# Mutating a minibinder against a CBS domain-containing protein

The target was a CBS domain-containing protein from a Spirochaetaceae bacterium.

Target sequence: METTIRDVIRTTGRTIVHSVTPDSTVMQALNLMAEHNIGAVLVMESSGALAGVFSERDFARAAARGGGVAGETPVRDLMTAELYTVRPEQTVQECMLFVTERRVRHLPVTDDEGRLVGLVSIGDLVKAAIAEKEYLIAEKQALISRLQDYISGTIV

Starting binder: HSFFKKFDPEFKKVFLRVLISMFKRLDDDKEDAIIFASLISKNASDGDGDDSDDDFDAAIAINNDIVDDIKIIKKLLKRLLKLLSQ

Predicted structure:
């Protein structure tokens, strides 16, 4: 497959990555997710350094453990701090294998200078892979149909 | 029981909203994970042998993680809905 992560970011329309700081509250982060209909936000230091990812999953798993989760809890206490990043020029297939190997569900995307340019989910990768296969199938079917019409017009 | 006594009413509303959002996303994620596992398995069978089993096992592990998340969300949603019905 030749679809790249840059293509995925462009297709999903997620050119703006929503973020909070490590000191932001769980309430603030969850409201930001709801406002933009997203399941995760990046956690960025004021310096611009990527500190982690905070997701609805992080929140729910913490709540299920019965611990002291409150709206005022800082996101740094619940966020995923161990991150694995990918590059915009990597292919969907390369990233799917990477997701499998690292067992992660979100991939921050950084450029050559280490700048954050996007966030891609396993669902985004799957949708891109399916779309490419569906396009190829439709293209082949259209070609076959044209050839069949030509044969039918010749053989009358 | 004590799980919800620390939540103020506004946080309970946010909590309910998040659980519903997650449940909708996880249902889609479950379907995507099944397709993902199939895509990984098919690609691995086309390649040179030995790596395919490891990739397939990892894809199954991701799907199992999603199933576990759904179970957690169902438990939390049932507890919260019971409290809200009182």
């Amino acid at each position: 497959m030749e679809t790249t992560i840059r293509d995925v970011i462009r297709t999903t329309g997620r050119t703006i990555v929503h973020s909070v700081t490590p000191d932001s509250t769980v309430m603030q982060a969850l409201n930001l997710m709801a406002e933009h209909n997203i399941g995760a936000v990046l956690v960025m230091e004021s310096s611009g350094a990527l500190a982690g990812v905070f997701s609805e999953r992080d929140f729910a798993r913490a709540a299920a453990r019965g611990g002291g989760v409150a709206g005022e809890t800082p996101v740094r206490d619940l966020m995923t701090a161990e991150l694995y990043t990918v590059r915009p020029e990597q292919t969907v297939q390369e990233c799917m294998l990477f997701v499998t190997e690292r067992r992660v569900r979100h991939l921050p995307v950084t450029d050559d200078e280490g700048r954050l340019v996007g966030l891609v989910s396993i669902g985004d990768l799957v949708k891109a892979a399916i779309a490419e296969k569906e396009y190829l199938i439709a293209e082949k079917q259209a070609l076959i149909s044209r050839l069949q019409d030509y044969i039918s017009g010749t053989i009358v | 029981h004590s799980f919800f006594k620390k939540f103020d009413p506004e946080f309970k509303k946010v909590f309910l909203r998040v659980l519903i959002s997650m449940f909708k996303r996880l249902d889609d994620d479950k379907e995507d994970a099944i397709i993902f596992a199939s895509l990984i398995s098919k690609n691995a069978s086309d390649g040179d042998g030995d790596d395919s089993d490891d990739d397939f096992d990892a894809a199954i592990a991701i799907n199992n993680d999603i199933v576990d998340d759904i179970k957690i969300i169902k438990k939390l949603l049932k507890r919260l809905l019971k409290l809200l019905s009182q």

Nothing was measured at the bench: all structures and effects on binding were computed predictions.

## R17E+A61P+L76Y

R17E lay in the binder's helix 2, and A61P and L76Y in helix 3. The starting binder, the first baseline, had no reliable placement on the target and so no assignable contacts. Predicted affinity was lower. The mutant could not be placed either; proline may have disrupted helix 3.

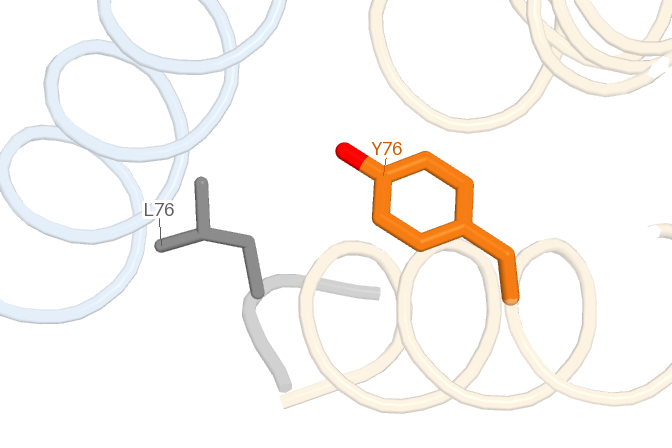
L76Y, with the old side chain gray and the new one orange; target residues, blue in the close-ups, are too distant to appear here. The close-ups each come from a single predicted structure, whose polar contacts are dashed; some don't hold up in repeat predictions, and the text doesn't count them.

## D69I

D69I replaced a helix 3 aspartate, whose partners were unknown, with a branched hydrophobic residue. This mutant had lower predicted affinity than the baseline. Its position remained uncertain, so no contacts explained the drop.

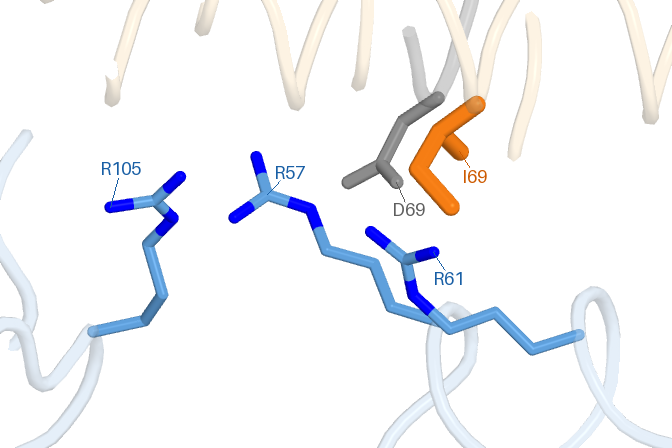
D69I with target R57, R61 and R105.

## H1S+F3Y+K6N+A61E

H1S changed the binder's N-terminus, F3Y and K6N helix 1, and A61E helix 3, all at sites without known contacts. Predicted affinity was about the same. No clear binding mode emerged, and the starting binder remained the baseline.

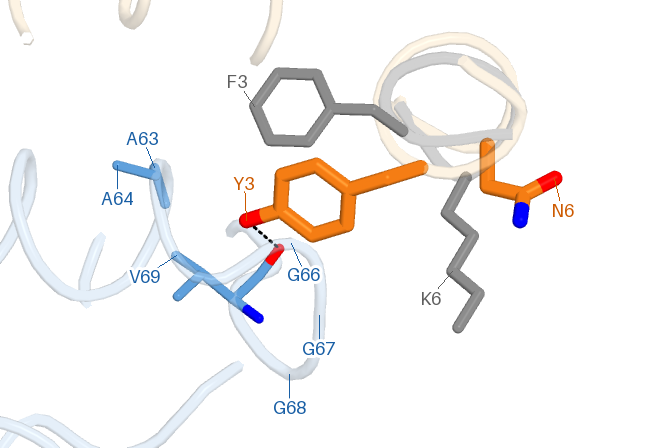
F3Y and K6N with target A63, A64 and G66 to V69.

## F3Y+M22Y+D46M

F3Y was combined with M22Y and D46M in helix 2, again with no original contacts to consult. Predicted affinity came out higher, and this mutant became the baseline.

The binder now had a defined position. Its Y22 lay against target E56, R57 and A60 and hydrogen-bonded to R105. Binder Y3 touched target G66, while M46 found no consistent partner. A ring for packing and a hydroxyl for bonding made Y22 a plausible contributor, though it was not tested alone.

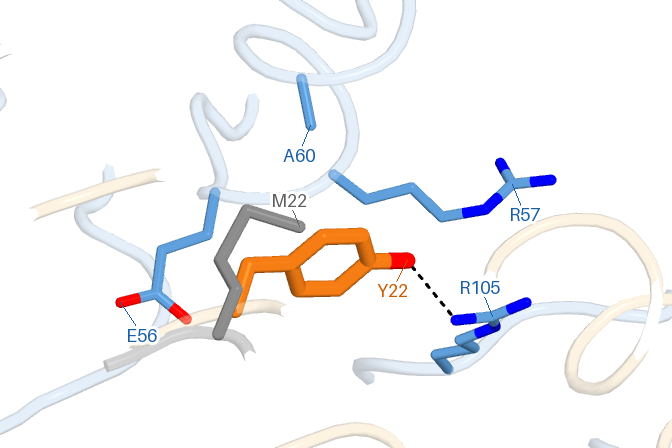
M22Y with target E56, R57, A60 and R105.

## R25F

R25F removed a helix 2 arginine that rested on target G39 and formed a salt bridge with E56. Predicted affinity was much lower. The binder lost its defined position, suggesting that the charge pair was an anchor that a neutral ring could not replace.

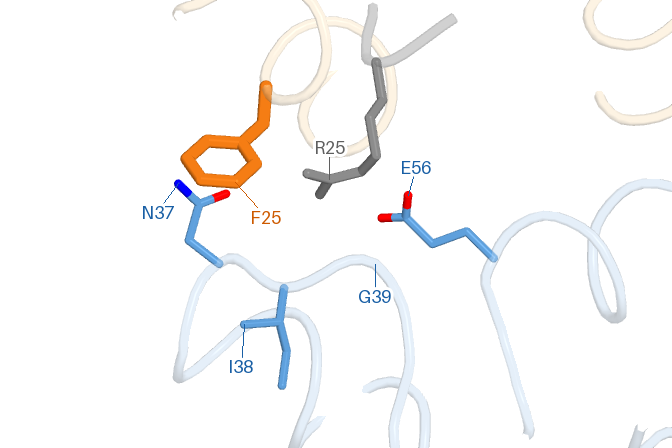
R25F with target N37, I38, G39 and E56.

## F11L+V18I+D55G

F11L and V18I altered helix 2, where F11 nestled among target M27, F59, A70 and G71, and V18 met target L30, E56 and F59. D55G removed a helix 3 side chain that grazed target L97 and T100. The result was lower predicted affinity, with no dependable placement. Leucine may have underfilled the space left by F11, or glycine may have loosened helix 3.

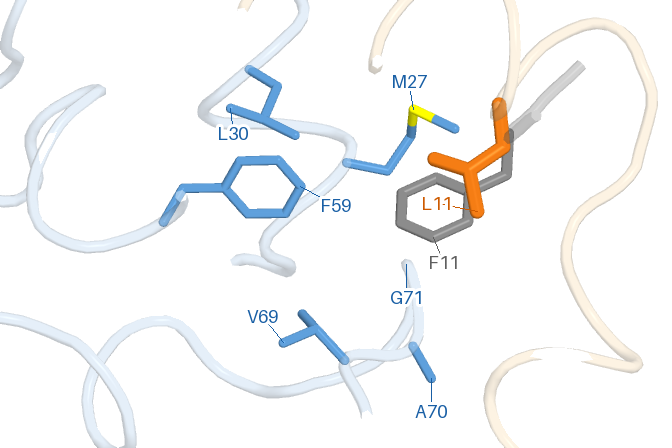
F11L with target M27, L30, F59 and V69 to G71.

## F36Y

F36Y added a hydroxyl to a helix 2 ring that contacted target M96, T100, I122 and V126. Predicted affinity was much higher, and the mutation joined the baseline.

Y36 still touched target M96 but now lay against A129, I130 and K133. Elsewhere, binder D32 reached target I130, binder M46 reached target K140, and binder D65 formed a salt bridge with target R57. The hydroxyl probably favored a less greasy setting, shifting the ring and helping both long helices settle.

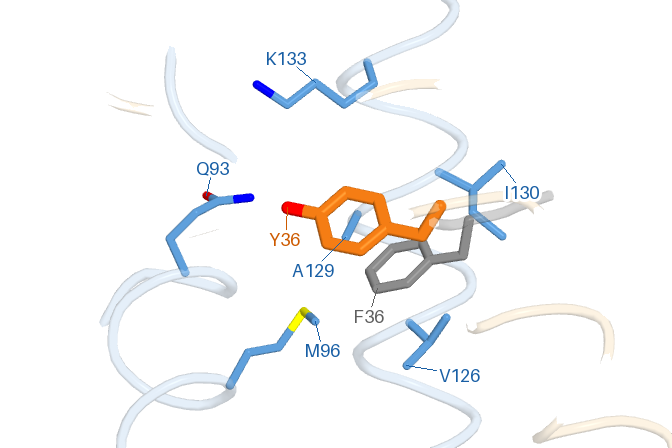
F36Y with target Q93, M96, V126, A129, I130 and K133.

## F7H+I35R+D69E+I72A

These mutations spanned all three binder helices. F7 had touched target V69, I35 had touched target I130, D69 had formed salt bridges with target R57, R61 and R105, and I72 had brushed target R61 and A64. Predicted affinity ended up lower.

Binder R35 kept target I130 and paired with E134, but H7 and A72 had no lasting contacts, and E69 only skimmed the arginines. Binder D55 and D65 also lost salt bridges. The arginine cluster may have suited aspartate's shorter reach, although the other mutations could have shared the cost.

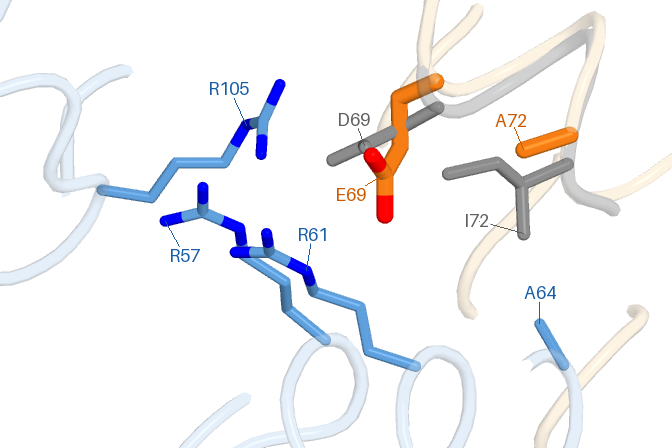
D69E and I72A with target R57, R61, A64 and R105.

## S21N+D55R+I66Q

S21N changed a helix 2 serine hydrogen-bonded to target E56. In helix 3, D55R reversed a charge paired with target K133, and I66Q replaced a residue lightly touching target R105. Together they gave much lower predicted affinity.

Binder R55 and Q66 hydrogen-bonded to target Q93 and R105, respectively, but N21 hardly reached target E56 and the K133 salt bridge was gone. The new bonds apparently did not repay those losses, and arginine near the target lysine may have added repulsion.

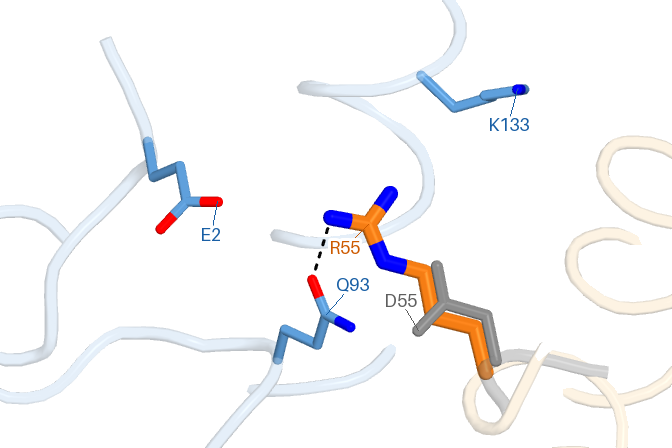
D55R with target E2, Q93 and K133.

## D29N+A33L+D48G

D29N and A33L changed helix 2 residues with marginal contacts, D29 to target I122 and G123, and A33 to target V126. D48G removed a loop aspartate's salt bridge to target K140. Predicted affinity was higher, so all three were carried forward.

Binder L33 packed against target V126, while N29 stayed marginal. G48 scarcely touched target K140, but binder N43 and G47 gained backbone hydrogen bonds with that lysine. Leucine probably filled a hydrophobic gap, and glycine may have let the loop turn more favorably.

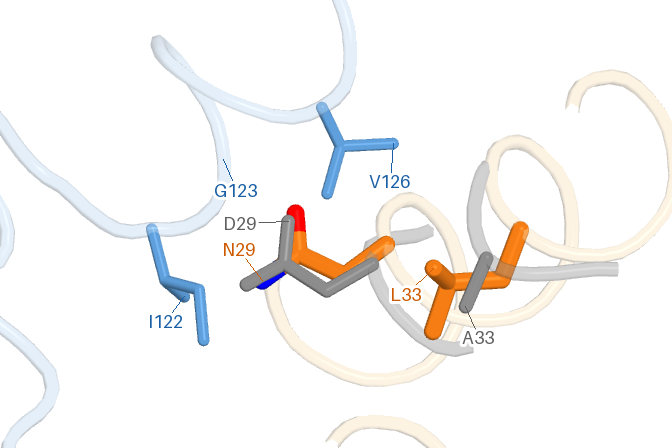
D29N and A33L with target I122, G123 and V126.

## F15Y+Y22M+Y36E

Three helix 2 aromatics were mutated. F15 had contacted target F59 and A63; Y22, target E56, R57, A60 and R105; and Y36, target M96, A129, I130 and K133. Predicted affinity was far lower, and the binder could no longer be placed reliably. Removing two interface rings and putting a charge beside hydrophobic residues were likely costs, but their shares could not be separated.

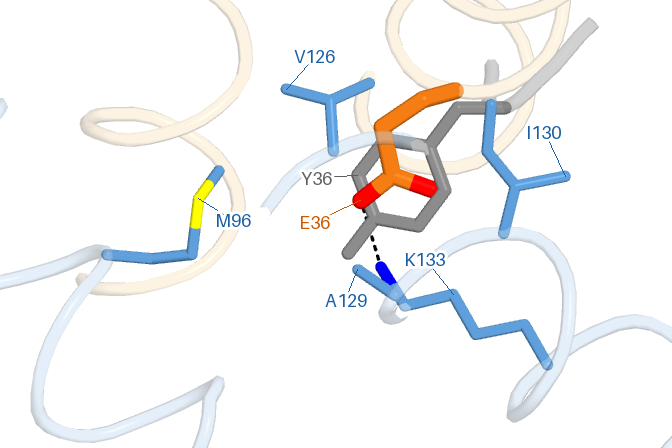
Y36E with target M96, V126, A129, I130 and K133.

## F15M+L19F+D55Q+A58V

F15M and L19F altered helix 2, where F15 covered target F59 and A63 and L19 grazed target A60. D55Q and A58V altered helix 3, where D55 bonded to target Q93 and K133 and A58 just reached target L97 and T100. With higher predicted affinity, this mutant became the baseline.

Binder F19 took over packing on target F59 and A63, while M15 retained target F59. Binder V58 met target M96 and L97, and Q55 held target K133 through a hydrogen bond instead of a salt bridge. Binder Y36 gained a hydrogen bond to target Q93, though Y22 lost its own to target R105. Fuller hydrophobic packing plausibly outweighed the polar losses.

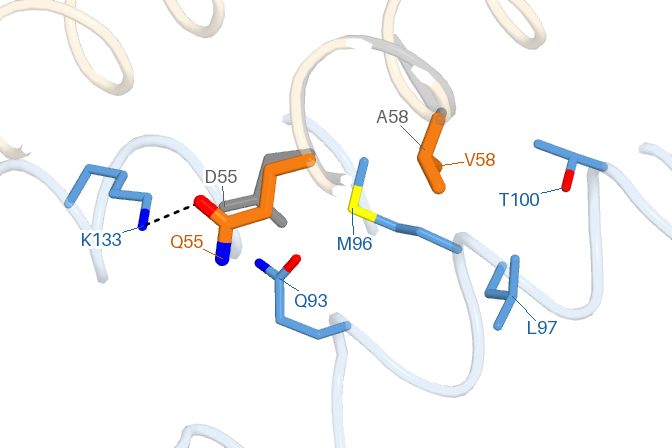
D55Q and A58V with target Q93, M96, L97, T100 and K133.

## F11N+R25F+V58L+L76F

In helix 2, F11N replaced the ring lodged among target V26, M27, F59 and V69 to G71, and R25F replaced the partner of target E56. In helix 3, V58L enlarged a residue on target M96 and L97, and L76F one on target A60, A63 and A64. Predicted affinity proved much lower, with no trustworthy placement. R25F had done this alone, so little could be inferred about the others.

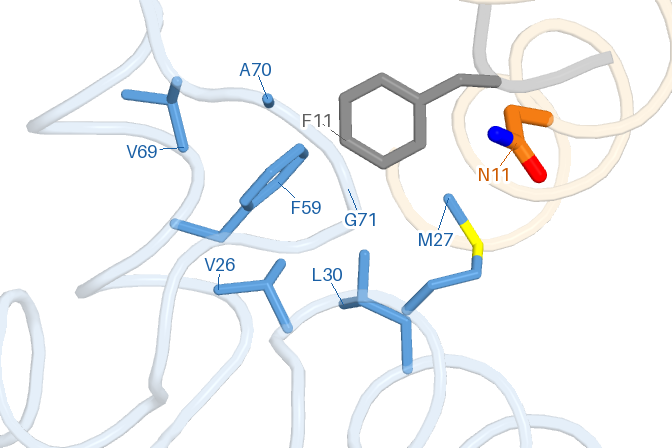
F11N with target V26, M27, L30, F59 and V69 to G71.

## M15L+Y36K+D65A

M15L changed a contact with target F59, and Y36K replaced the ring touching target Q93, M96, A129, I130 and K133. D65A removed helix 3 salt bridges to target R103 and R105. The mutant's predicted affinity was far lower.

Binder L15 kept target F59, but K36 retained only target M96 and A129, and A65 barely reached target R105. Reduced packing and lost charge pairing probably both mattered.

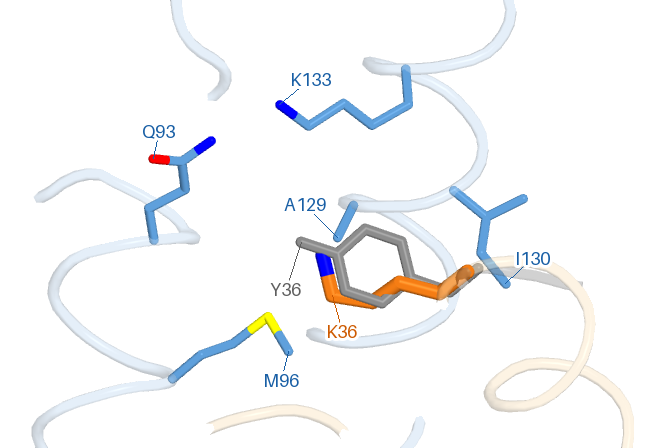
Y36K with target Q93, M96, A129, I130 and K133.

## M15Q+R25K+L76I

M15Q put a polar residue against target F59. R25K shortened the side chain touching target I38, G39 and E56, and L76I reshaped the one on target A60, A63 and A64. Predicted affinity was much lower than the baseline's.

Binder K25 kept the salt bridge to target E56 but lost I38 and G39. Binder I76 lost target A63, while Q15 still met target F59. Charge alone may have been insufficient at position 25, though burying glutamine's amide could also have been costly.

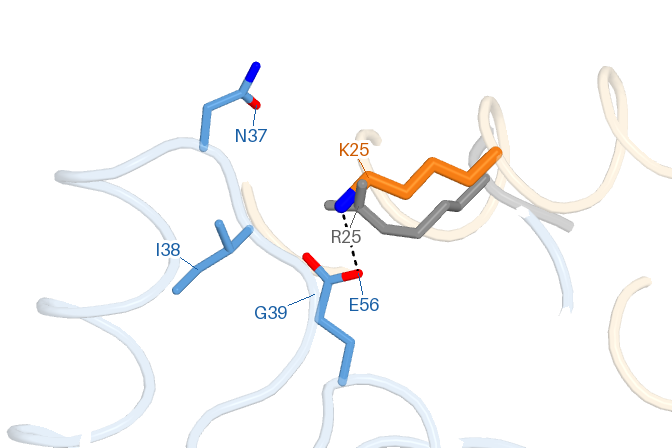
R25K with target N37, I38, G39 and E56.

## F7L+V18I+N63S

F7L in helix 1 and N63S in helix 3 changed residues without persistent contacts. V18I enlarged a helix 2 residue on target L30, E56 and F59. Predicted affinity was essentially unchanged, and the baseline stood.

Binder L7 reached target A70, and I18 kept target L30 and F59. Gains and losses elsewhere seemed to cancel. The tolerance of V18I here suggested that F11L or D55G had caused the drop seen with F11L+V18I+D55G.

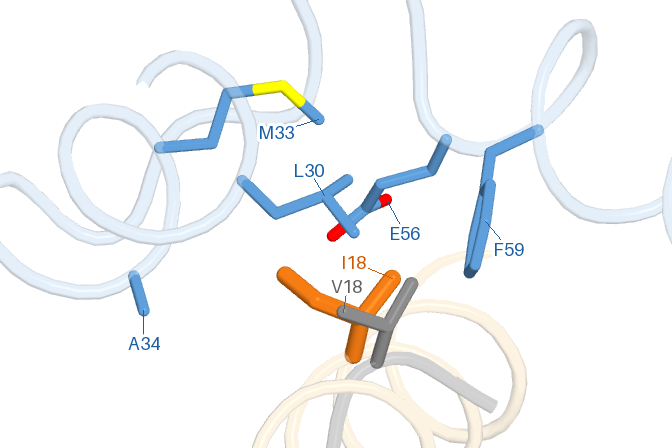
V18I with target L30, M33, A34, E56 and F59.

## The final design and what the target favored

The best design was the baseline established by F15M+L19F+D55Q+A58V, which also carried F3Y+M22Y+D46M, F36Y and D29N+A33L+D48G. Its predicted affinity was much higher than the starting binder's, and its interface was modelled with confidence.

Final binder: HSYFKKFDPEFKKVMLRVFISYFKRLDDNKEDLIIYASLISKNASMGGGDDSDDQFDVAIAINNDIVDDIKIIKKLLKRLLKLLSQ

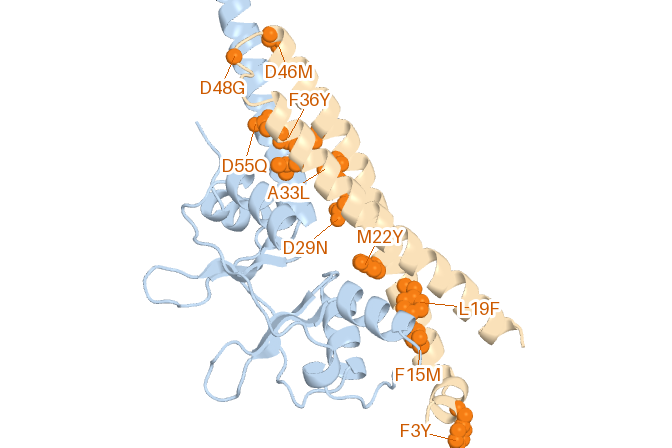
The final complex, with the target pale blue, the binder pale orange and side chains that differ from the start as orange spheres.

The predictions favored an interface carried by binder helix 2 and supported by helix 3. Hydrophobic binder residues F11, M15, V18 and F19 surrounded target F59, with Y22 nearby on target E56, R57 and A60. Binder L33, I35, L39 and M46 followed the target helix from V126 to Q141. In helix 3, V58 and I62 covered the patch around target M96, and L76 lay on target A60, A63 and A64. Tyrosine at binder position 36, combining a ring with a polar tip, was the only gain traced to a single mutation.

Around this packing, the predictions favored matched polar groups: binder R25 and S21 facing target E56, aspartates at binder positions 65 and 69 facing the target's R57, R103 and R105 cluster, and a hydrogen-bond acceptor at binder position 55 facing target K133.

They argued most directly against R25F. On weaker evidence from combined mutations, they also disfavored lysine at binder position 25, either charge at 36, arginine at 55, smaller residues at 11, changes to D65 or D69, and proline within helix 3.